The target is a cyclic nucleotide-binding domain-containing protein from Alphaproteobacteria. Its site spans several strands and their adjoining loops, mixing arginines with acidic and nonpolar side chains.

Target sequence: MPIDKLVAPLLRAPLFAGLKPLQIIEIARQAERHRFRPGEIITRAGEPAHGAFLVAAGMADRLAEPGTSDMPDVVQPGSLIGELAMLVEHRYGSTVIARERVLCLKILRSTLLAQMQDDISLAHHFHRHIAERLSQVASELRRIDDALAACGAPLSPPGIEAPATEPAQPA

The binder is an antibody Fv with these starting heavy and light chains: VH: QVQLVQSGAEVKKPGASVKVSCKASGYTFTDYNMQWVRQAPGQGLEWMGEIAAIYGTAEYTENFKDRVTMTRDTSTSTVYMELSSLRSEDTAVYYCARRLRTSSDTDILGVWGQGTLVTVSS VL: DIQMTQSPSSLSASVGDRVTITCGASENDEVKINWYQQKPGKAPKLLIYGNDKLEDGVPSRFSGSGSGTDFTLTISSLQPEDFATYYCQNYWNDHWTFGQGTKVEIK

Predicted starting complex, target first:
């Protein structure tokens, strides 16, 4: 597989945006190439994760988690499955199945950490990305907390006040 | 326990068709692809193709693509392989085998059916 | 298509011998192979996967090695129950390919 075709999917993933060309090439060079037939599982929810899969070609389906109302998602080329598993010990959060023939680059956590030990600017890049992602998650959680507080409004329906007996001295 | 139980031996005449079944148990049927492999008497193993239980889509080797059809029935957890236009050289034991990707990302055929002898003779 | 060529096609050895079976791939790429044992009248049984990993329940006298185009199955101390035919198998270019087999006979 020509390196050019492997680099292109990396350039589409937001996690790798802003990396120097040589850094991207080295990540692609050390990544494992994995091919999947239709129906093959790329990741299984709950299994130990040792790396992330970047979809280079083909389409996959992310299955809805049992007991949730989540809709299945289509996973397209450029998508990164199990992104967190590249950086920290983690289990895959979703089951992803190849819809057609799929080519993935598997980026192993151990390999990426070794590259970061040899390249401090690469380490700074991923540290910055993690910080930005955590900030985004915190903002989304605050929005959800605000929405849940609004749903809690039925505890004070129109014309009906909150219960009269409240602790005399709330902290 | 995971099991694959195949239909019984068959005797066919040249030009006929045969449909071999493979009933799976002990796992979530749609989570795994099923492969078919045959072995002529005294010969090695020959891969025929694979069916995705979840989608019902199948892929065949070039040697069989014009004569083989693989199907499945999710309600009975059963895979079928139909081989048409039978010839004497199609006499073989036909195996189904479940494809598994291991935790080390290696694909294996770890569970096999018992095999189905198909004899083609005039 | 990648062809898998096993060597030897058959061999005879005594109980306790070290036995080596080789499997060569026709092209060098990211080939990983599995090894199967088949006894007469039985379905194949997985022994080694991913070149060198031992399947659960398989005796430790079996080992696999190799990379690139050259792979080896080794039985460190042959036992009477190891009389069988051994197959290497690969996955490449959307097809599964078996080697032609190596028959191991015990003297």
């Amino acid at each position: 597989m020509p390196i050019d075709k492997l680099v292109a999917p990396l350039l589409r993933a937001p996690l790798f945006a802003g990396l120097k060309p040589l850094q991207i090439i080295e990540i692609a060079r050390q990544a494992e190439r994995h091919r999947f037939r239709p129906g093959e599982i790329i990741t299984r929810a709950g299994e130990p994760a040792h790396g992330a899969f970047l979809v280079a070609a083909g389409m996959a389906d992310r299955l809805a988690e049992p007991g949730t109302s989540d809709m299945p998602d289509v996973v397209q080329p450029g998508s990164l499955i199990g992104e967190l598993a590249m950086l920290v010990e983690h289990r895959y959060g979703s089951t992803v199945i190849a819809r057609e023939r799929v080519l993935c680059l598997k980026i192993l956590r151990s390999t990426l950490l070794a590259q970061m030990q040899d390249d401090i600017s690469l380490a700074h890049h991923f540290h910055r990305h993690i910080a930005e992602r955590l900030s985004q998650v915190a903002s989304e959680l605050r929005r959800i907390d605000d929405a849940l507080a609004a749903c809690g409004a039925p505890l004070s329906p129109p014309g009906i006040e909150a219960p009269a007996t409240e602790p005399a001295q709330p902290a | 326990q995971v099991q694959l139980v195949q239909s019984g031996a068959e005797v066919k005449k040249p030009g006929a068709s045969v449909k071999v079944s493979c009933k799976a148990s002990g796992y979530t049927f749609t989570d795994y692809n099923m492969q078919w492999v045959r072995q002529a008497p005294g010969q090695g193993l020959e891969w025929m193709g694979e069916i995705a239980a979840i989608y019902g889509t199948a892929e065949y080797t070039e040697n069989f693509k014009d004569r083989v059809t693989m199907t499945r029935d999710t309600s009975t957890s059963t895979v079928y392989m139909e081989l048409s236009s039978l010839r004497s050289e199609d006499t073989a034991v036909y195996y189904c085998a479940r494809r598994l990707r291991t935790s080390s990302d290696t694909d294996i055929l770890g569970v096999w059916g018992q095999g189905t002898l198909v004899t083609v003779s005039s | 298509d990648i062809q898998m060529t096993q060597s030897p096609s058959s061999l005879s050895a005594s109980v306790g011998d070290r036995v080596t079976i080789t499997c060569g791939a026709s092209e060098n790429d990211e080939v990983k192979i599995n090894w199967y044992q088949q006894k007469p009248g039985k379905a194949p049984k997985l022994l080694i996967y991913g070149n060198d990993k031992l399947e659960d329940g398989v005796p430790s006298r079996f080992s696999g090695s190799g990379s690139g185009t050259d792979f080896t199955l080794t039985i460190s101390s042959l036992q009477p129950e190891d009389f069988a035919t051994y197959y290497c198998q690969n996955y490449w270019n959307d097809h599964w390919t078996f080697g032609q087999g190596t028959k191991v006979e015990i003297k």

Numbering runs sequentially along each chain. All structures and binding outcomes here come from computed models, not measurements.

## Mutant 1

Should I prioritize heavy p.Asn33Tyr, p.Glu50Gln and p.Asp105Ile when choosing binders to make? No; predicted binding falls sharply.

In the reference (the best design so far, here the starting one), heavy Asn33 hydrogen-bonds to the backbone of target Pro38. Heavy Glu50 and Asp105 form salt bridges with target Arg37 and Lys106, respectively. Neutralizing both acids plausibly hurts, but the mutant has no reliable pose to confirm this.

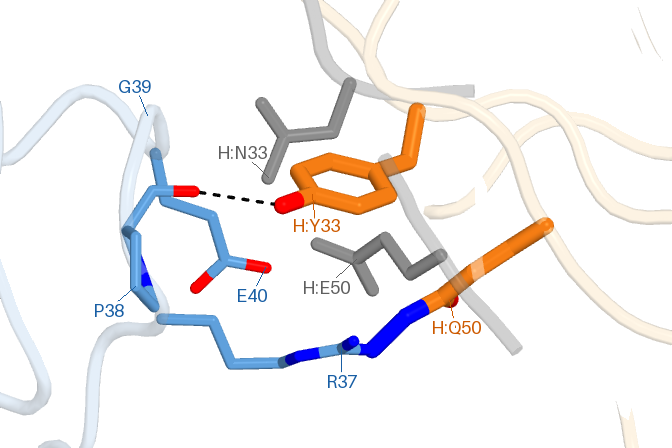
Heavy p.Asn33Tyr and p.Glu50Gln, with old side chains gray, new ones orange and target Arg37 to Glu40 blue. Here and below, any dashes link polar atoms that lie close in one sampled model; only those that persist from model to model count as bonds in the text.

## Mutant 2

Is binding stronger or weaker with heavy p.Asp105Arg plus light p.Glu30Asp and p.Asp94Gly? Much weaker, by prediction.

The original acids pair with target Lys106, Arg33 and Arg101, in that order. The changes reverse one charge, shorten one side chain and remove another, so all three pairings may suffer. The new contacts are uncertain, and the reference stays.

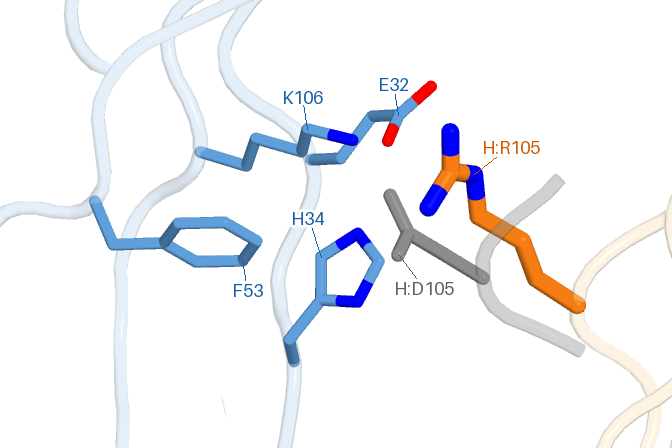
Heavy p.Asp105Arg beside target Glu32, His34, Phe53 and Lys106.

## Mutant 3

Suppose I introduce heavy p.Tyr55Arg and light p.Tyr91Thr: what happens to binding? It is predicted to decrease.

Heavy Tyr55 rests against target Gly39 and Arg99 and hydrogen-bonds to target Asp61, while light Tyr91 lies against target Arg37. The mutant cannot be placed reliably, but losing both rings and adding positive charge near an arginine are plausible costs.

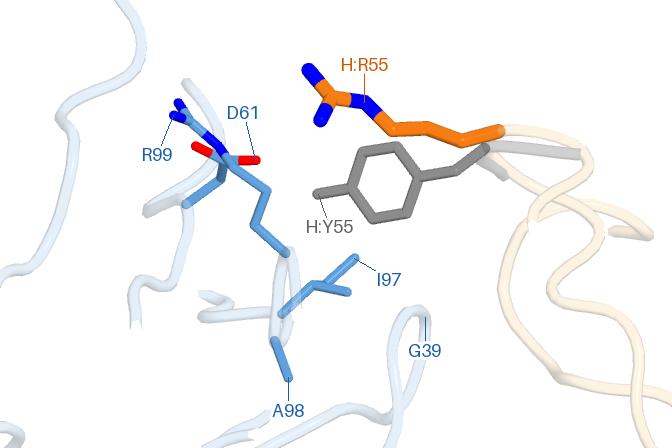
Heavy p.Tyr55Arg laid onto the reference pose, with target Gly39, Asp61 and Arg99.

## Mutant 4

Do heavy p.Glu50Val, p.Ile54Leu and p.Thr57Gly deserve priority? No; computed binding drops steeply.

Heavy Ile54 contacts target Ile97, and heavy Thr57 only grazes target Pro38. Valine cannot reproduce the salt bridge from heavy Glu50 to target Arg37, making it a reasonable suspect, although the new arrangement is unresolved.

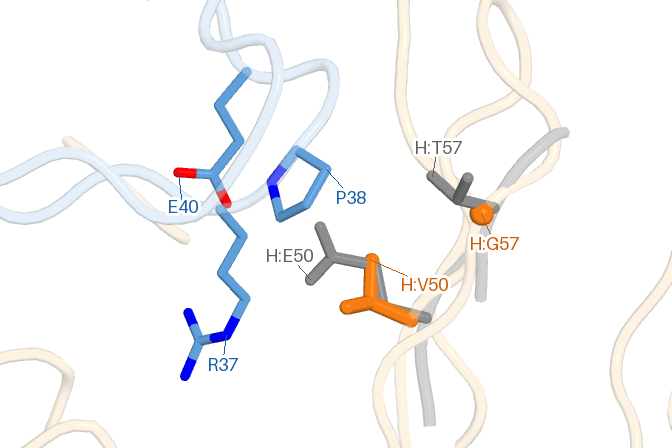
Heavy p.Glu50Val and p.Thr57Gly near target Arg37, Pro38 and Glu40.

## Mutant 5

Which word fits binding with heavy p.Ile54Leu and p.Asp105Thr: stronger or weaker? Weaker, in the model.

Leucine branches differently from the isoleucine that meets target Ile97, and threonine lacks the charge that pairs with target Lys106. Either could matter; no dependable structure shows what replaces those contacts.

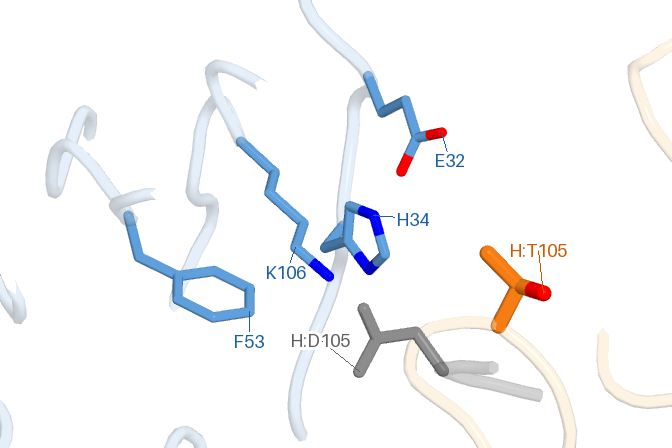
Heavy p.Asp105Thr with target Glu32, His34, Phe53 and Lys106.

## Mutant 6

What happens if I introduce heavy p.Asn33Tyr, p.Ala52Leu and p.Asp107Lys? Predicted binding decreases greatly.

Heavy Asn33 bonds to the backbone of target Pro38, and heavy Ala52 brushes target Pro38 and Gly39. Larger residues may crowd this loop, outweighing any benefit from removing the repulsion between heavy Asp107 and target Glu40. The pose is too uncertain to check.

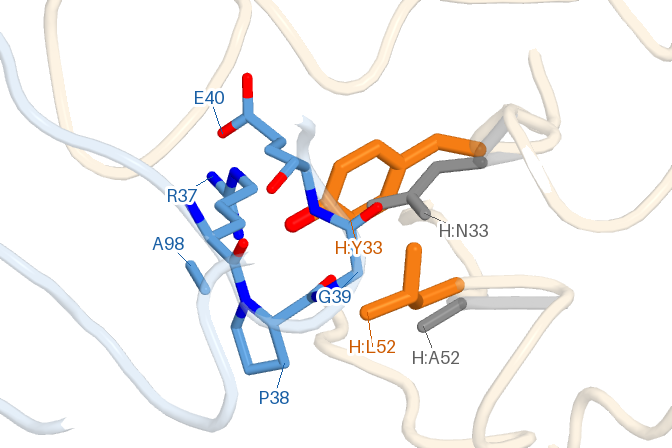
Heavy p.Asn33Tyr and p.Ala52Leu overlaid on the reference pose, near target Arg37 to Glu40.

## Mutant 7

Should I prioritize heavy p.Asp105Glu with light p.Glu30Gly and p.Tyr91Ser? There is no particular reason to; predicted binding is about unchanged.

Heavy Glu105 keeps the salt bridge to target Lys106 and no longer sits close to the like charge of target Glu32. Light Gly30 and Ser91 give up their contacts with target Arg33 and Arg37. Those contacts may be dispensable, or their loss may be offset. None of these changes is kept.

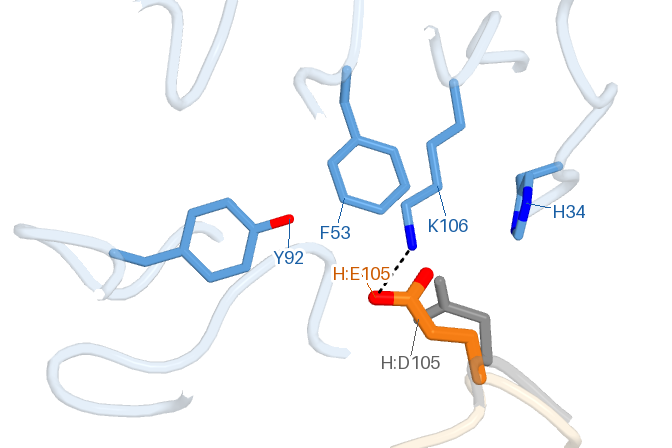
Heavy p.Asp105Glu among target His34, Phe53, Tyr92 and Lys106.

## Mutant 8

Stronger or weaker: how does binding fare with heavy p.Asn33Ser, p.Glu50Asp and p.Tyr55Trp? It is modelled as far weaker.

Even chemically similar replacements alter reach. Heavy Ser33 and Asp50 may fall short of target Pro38 and Arg37, while tryptophan may fit poorly where tyrosine meets target Gly39 and Arg99. No trustworthy pose settles the matter.

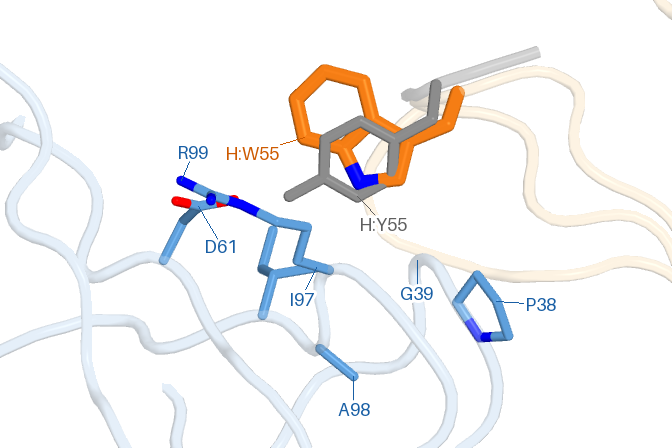
Heavy p.Tyr55Trp beside target Gly39, Asp61, Ile97 and Arg99.

## Mutant 9

If I make heavy p.Asn33Asp and p.Arg99Phe with light p.Asp94Tyr, what happens? Binding is expected to decrease sharply.

In the reference, heavy Arg99 pairs with target Glu40, and light Asp94 with target Arg101. Uncharged rings cannot supply these salt bridges, and heavy Asp33 lacks the amide that can donate a hydrogen bond to target Pro38. These are plausible losses, though the new geometry is unknown.

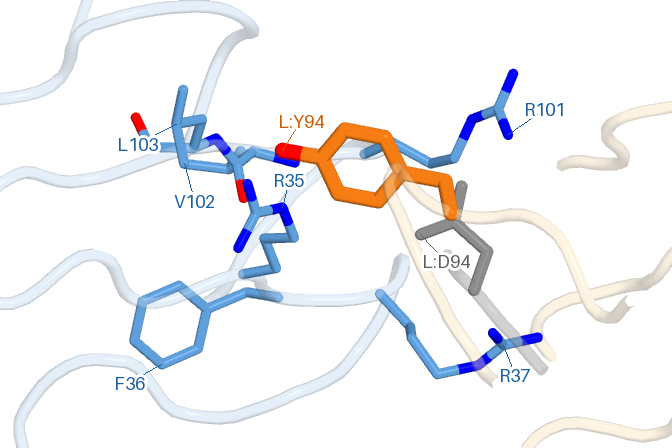
Light p.Asp94Tyr near target Arg35, Arg37 and Arg101.

## Mutant 10

Is heavy p.Ala52Phe worth prioritizing alongside heavy p.Arg99Val and light p.Glu30Gly? No; predicted binding falls a long way.

The light change removes the acid facing target Arg33, but it also appears in mutant 7 without a net penalty. Suspicion therefore leans toward crowding at target Pro38 and Gly39, or the lost pairing with target Glu40. The mutant's placement remains doubtful.

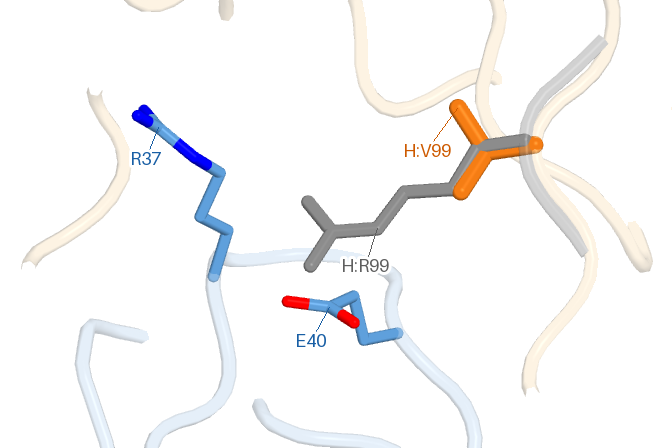
Heavy p.Arg99Val laid onto the reference pose, with target Arg37 and Glu40.

## Mutant 11

Do heavy p.Tyr55Val and light p.Glu30Trp and p.Asp94Gln make binding stronger or weaker? Far weaker, as computed.

Valine offers less surface than tyrosine to target Gly39 and Arg99, and the light changes remove the charges that pair with target Arg33 and Arg101. Without a reliable pose, their contributions stay unclear.

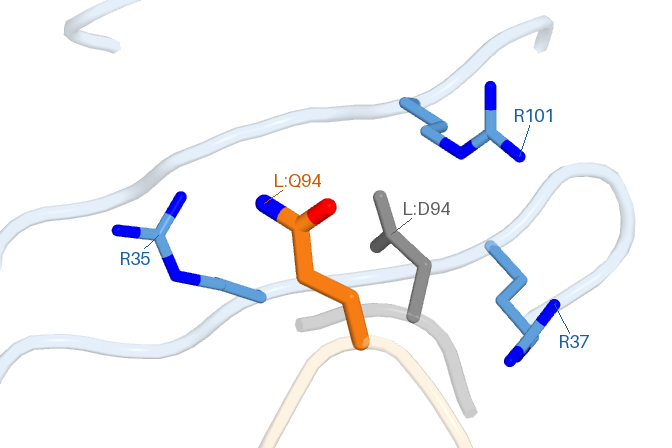
Light p.Asp94Gln overlaid on the reference pose, with target Arg35, Arg37 and Arg101.

## Mutant 12

What happens to binding with heavy p.Ala52Pro, p.Ser103Asn and p.Asp105Tyr? The prediction is a large decrease.

Heavy Ser103 has no stable partner to lose. Proline may distort the heavy loop beside target Pro38 and Gly39, and tyrosine cannot keep the salt bridge to target Lys106. The new contacts are unresolved, and the starting design remains the reference.

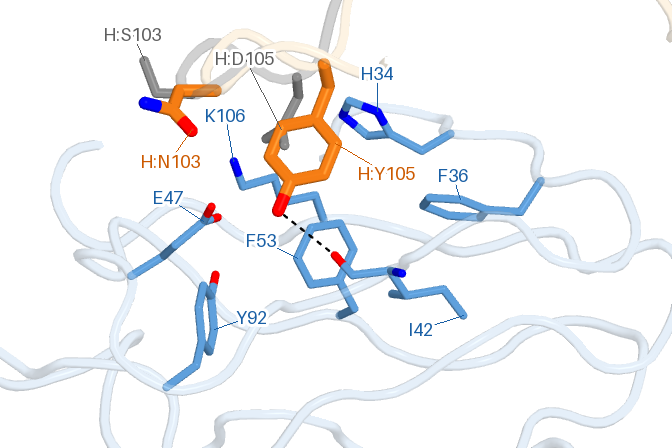
Heavy p.Asp105Tyr and p.Ser103Asn near target His34, Phe36, Glu47 and Lys106.

## Mutant 13

Should heavy p.Asp107Leu with light p.Asp94Glu get priority? Not particularly; modelled binding stays about level.

Light Glu94 preserves the packing and salt bridge with target Arg101, and its backbone still bonds to target Arg37. Heavy Leu107 removes a negative charge near target Glu40 but makes only glancing contact there. Neither change is carried forward.

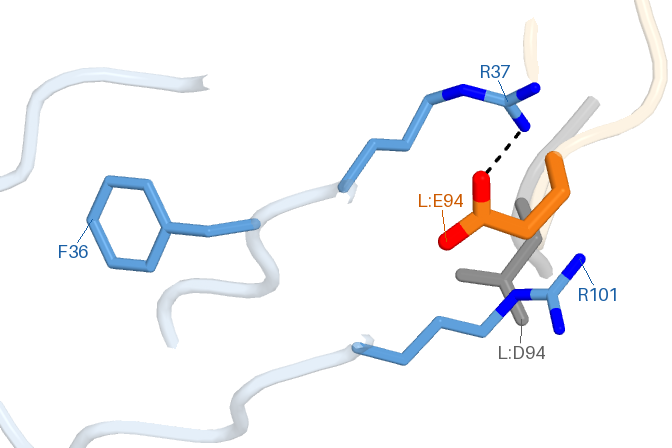
Light p.Asp94Glu beside target Phe36, Arg37 and Arg101.

## Mutant 14

Pick the word for binding with heavy p.Ser103Glu, p.Ser104Gly and p.Asp107His: stronger or weaker? Stronger, by prediction.

Heavy His107 grazes target Glu40 without aspartate's repelling charge. Heavy positions 103 and 104 have no lasting target contact before or after, and the backbone of light Asp94 loses its hydrogen bond to target Arg37. Charge relief may help, but mutants 6 and 13 also remove this acid without an overall gain, so the contacts do not fully explain the result. This mutant becomes the reference.

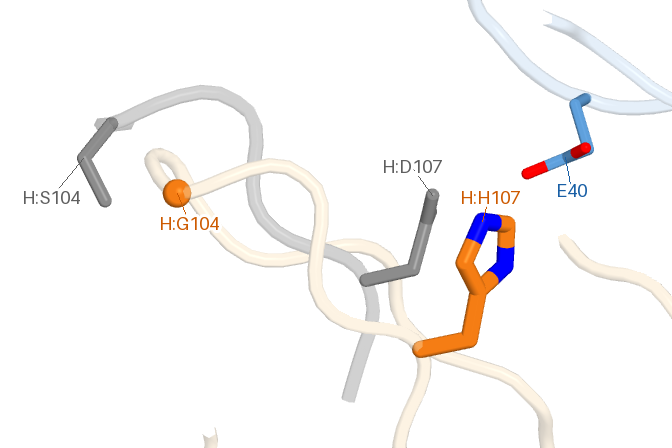
Heavy p.Asp107His and p.Ser104Gly with target Glu40.

## Mutant 15

Suppose I add heavy p.Tyr55Phe with light p.Asn51Ala and p.Glu55Ala: what happens? Predicted binding increases.

Lacking the hydroxyl, heavy Phe55 loses the hydrogen bond to target Asp61. Its ring stays against target Gly39 and Arg99 and trades target Ile97 and Ala98 for Pro38. Neither light position engages the target steadily, before or after.

The pose also shifts. Heavy Arg101 now lies against target Ile41 and bonds to the backbone of target Ile41 and Ile42 instead of Arg35. Heavy Ile54 leaves target Ile97, and heavy Arg99 is no longer close to the like charge of target Arg37. This resettling may explain the gain, and all three changes enter the reference.

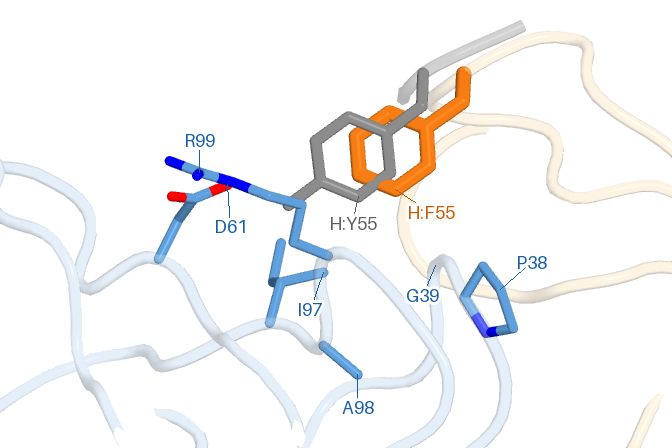
Heavy p.Tyr55Phe among target Pro38, Gly39, Asp61 and Arg99.

## Mutant 16

Should I prioritize heavy p.Thr106Ile and p.Ile108Gly? Yes; predicted binding rises greatly.

Neither original residue holds a steady target contact. Heavy Ile106 now rests against target Glu40, whose side-chain carbons can offer nonpolar surface. Heavy Gly108 still has no regular partner, but its flexibility may help the loop settle.

Heavy Glu103 gains a hydrogen bond to target His50, and heavy Asp105 recovers its starting salt bridge with target Lys106, although light Lys32 approaches the like charge of target Arg33. Both changes join the reference, and the credit belongs to the pair.

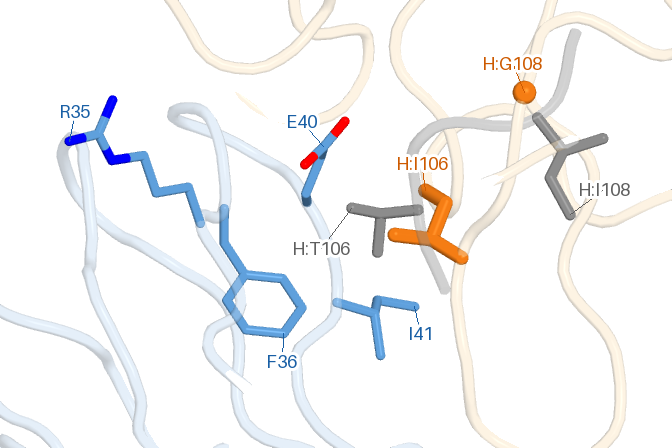
Heavy p.Thr106Ile and p.Ile108Gly near target Arg35, Phe36, Glu40 and Ile41.

## Mutant 17

Is binding stronger or weaker with heavy p.Phe55Asn, p.Asp105Ser and p.Ile106Met? Weaker, the model predicts.

Heavy Asn55 loses the ring's packing against target Pro38, Gly39 and Arg99. Heavy Ser105 exchanges a salt bridge for hydrogen bonds to target His34 and Lys106, and heavy Met106 reaches target Phe36 as well as Glu40. Among other shifts, heavy Glu103 trades its hydrogen bond with target His50 for packing. The new contacts apparently fail to repay the losses, and the reference stays.

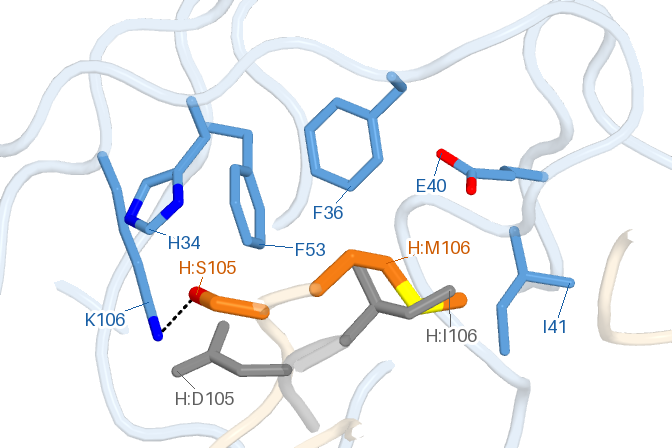
Heavy p.Asp105Ser and p.Ile106Met with target His34, Phe36, Glu40 and Lys106.

## The resulting design

Mutant 16 is the best overall, with a confidently modelled interface and predicted binding far stronger than at the start. It carries heavy p.Tyr55Phe, p.Ser103Glu, p.Ser104Gly, p.Thr106Ile, p.Asp107His and p.Ile108Gly, plus light p.Asn51Ala and p.Glu55Ala.

Its sequence: VH: QVQLVQSGAEVKKPGASVKVSCKASGYTFTDYNMQWVRQAPGQGLEWMGEIAAIFGTAEYTENFKDRVTMTRDTSTSTVYMELSSLRSEDTAVYYCARRLRTEGDIHGLGVWGQGTLVTVSS VL: DIQMTQSPSSLSASVGDRVTITCGASENDEVKINWYQQKPGKAPKLLIYGADKLADGVPSRFSGSGSGTDFTLTISSLQPEDFATYYCQNYWNDHWTFGQGTKVEIK

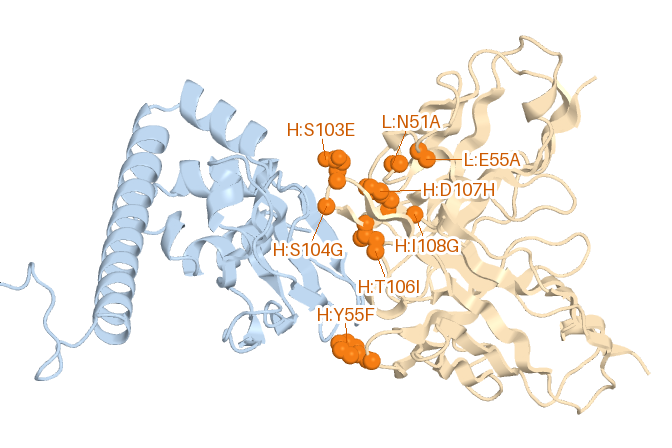
The whole final complex, with the target pale blue, the binder pale orange and side chains that differ from the start as orange spheres.

## What this target wants

The predictions favor acids facing the target's positive residues: heavy Glu50 and Glu59 at target Arg37, heavy Glu59 and light Asp94 at target Arg101, heavy Asp31 at target Arg44, and heavy Asp105 at target Lys106. Glutamate also preserves the pairing at light 94 and heavy 105. In return, heavy Arg99 and Arg101 meet target Glu40 and Glu47.

For packing, they favor phenylalanine at heavy 55 and isoleucine at heavy 106, the latter in a loop with glycines at 104 and 108 and no acid at 107. Light Trp92 and Trp96, never varied, lie against target Arg33 to Arg35 and Arg37, respectively.

They disfavor combinations that replace heavy Asn33, enlarge heavy Ala52, remove the ring at heavy 55, or strip the charge from heavy 50, 99 or 105 or light 94. Because every mutant combines changes, these preferences for single positions remain inferences.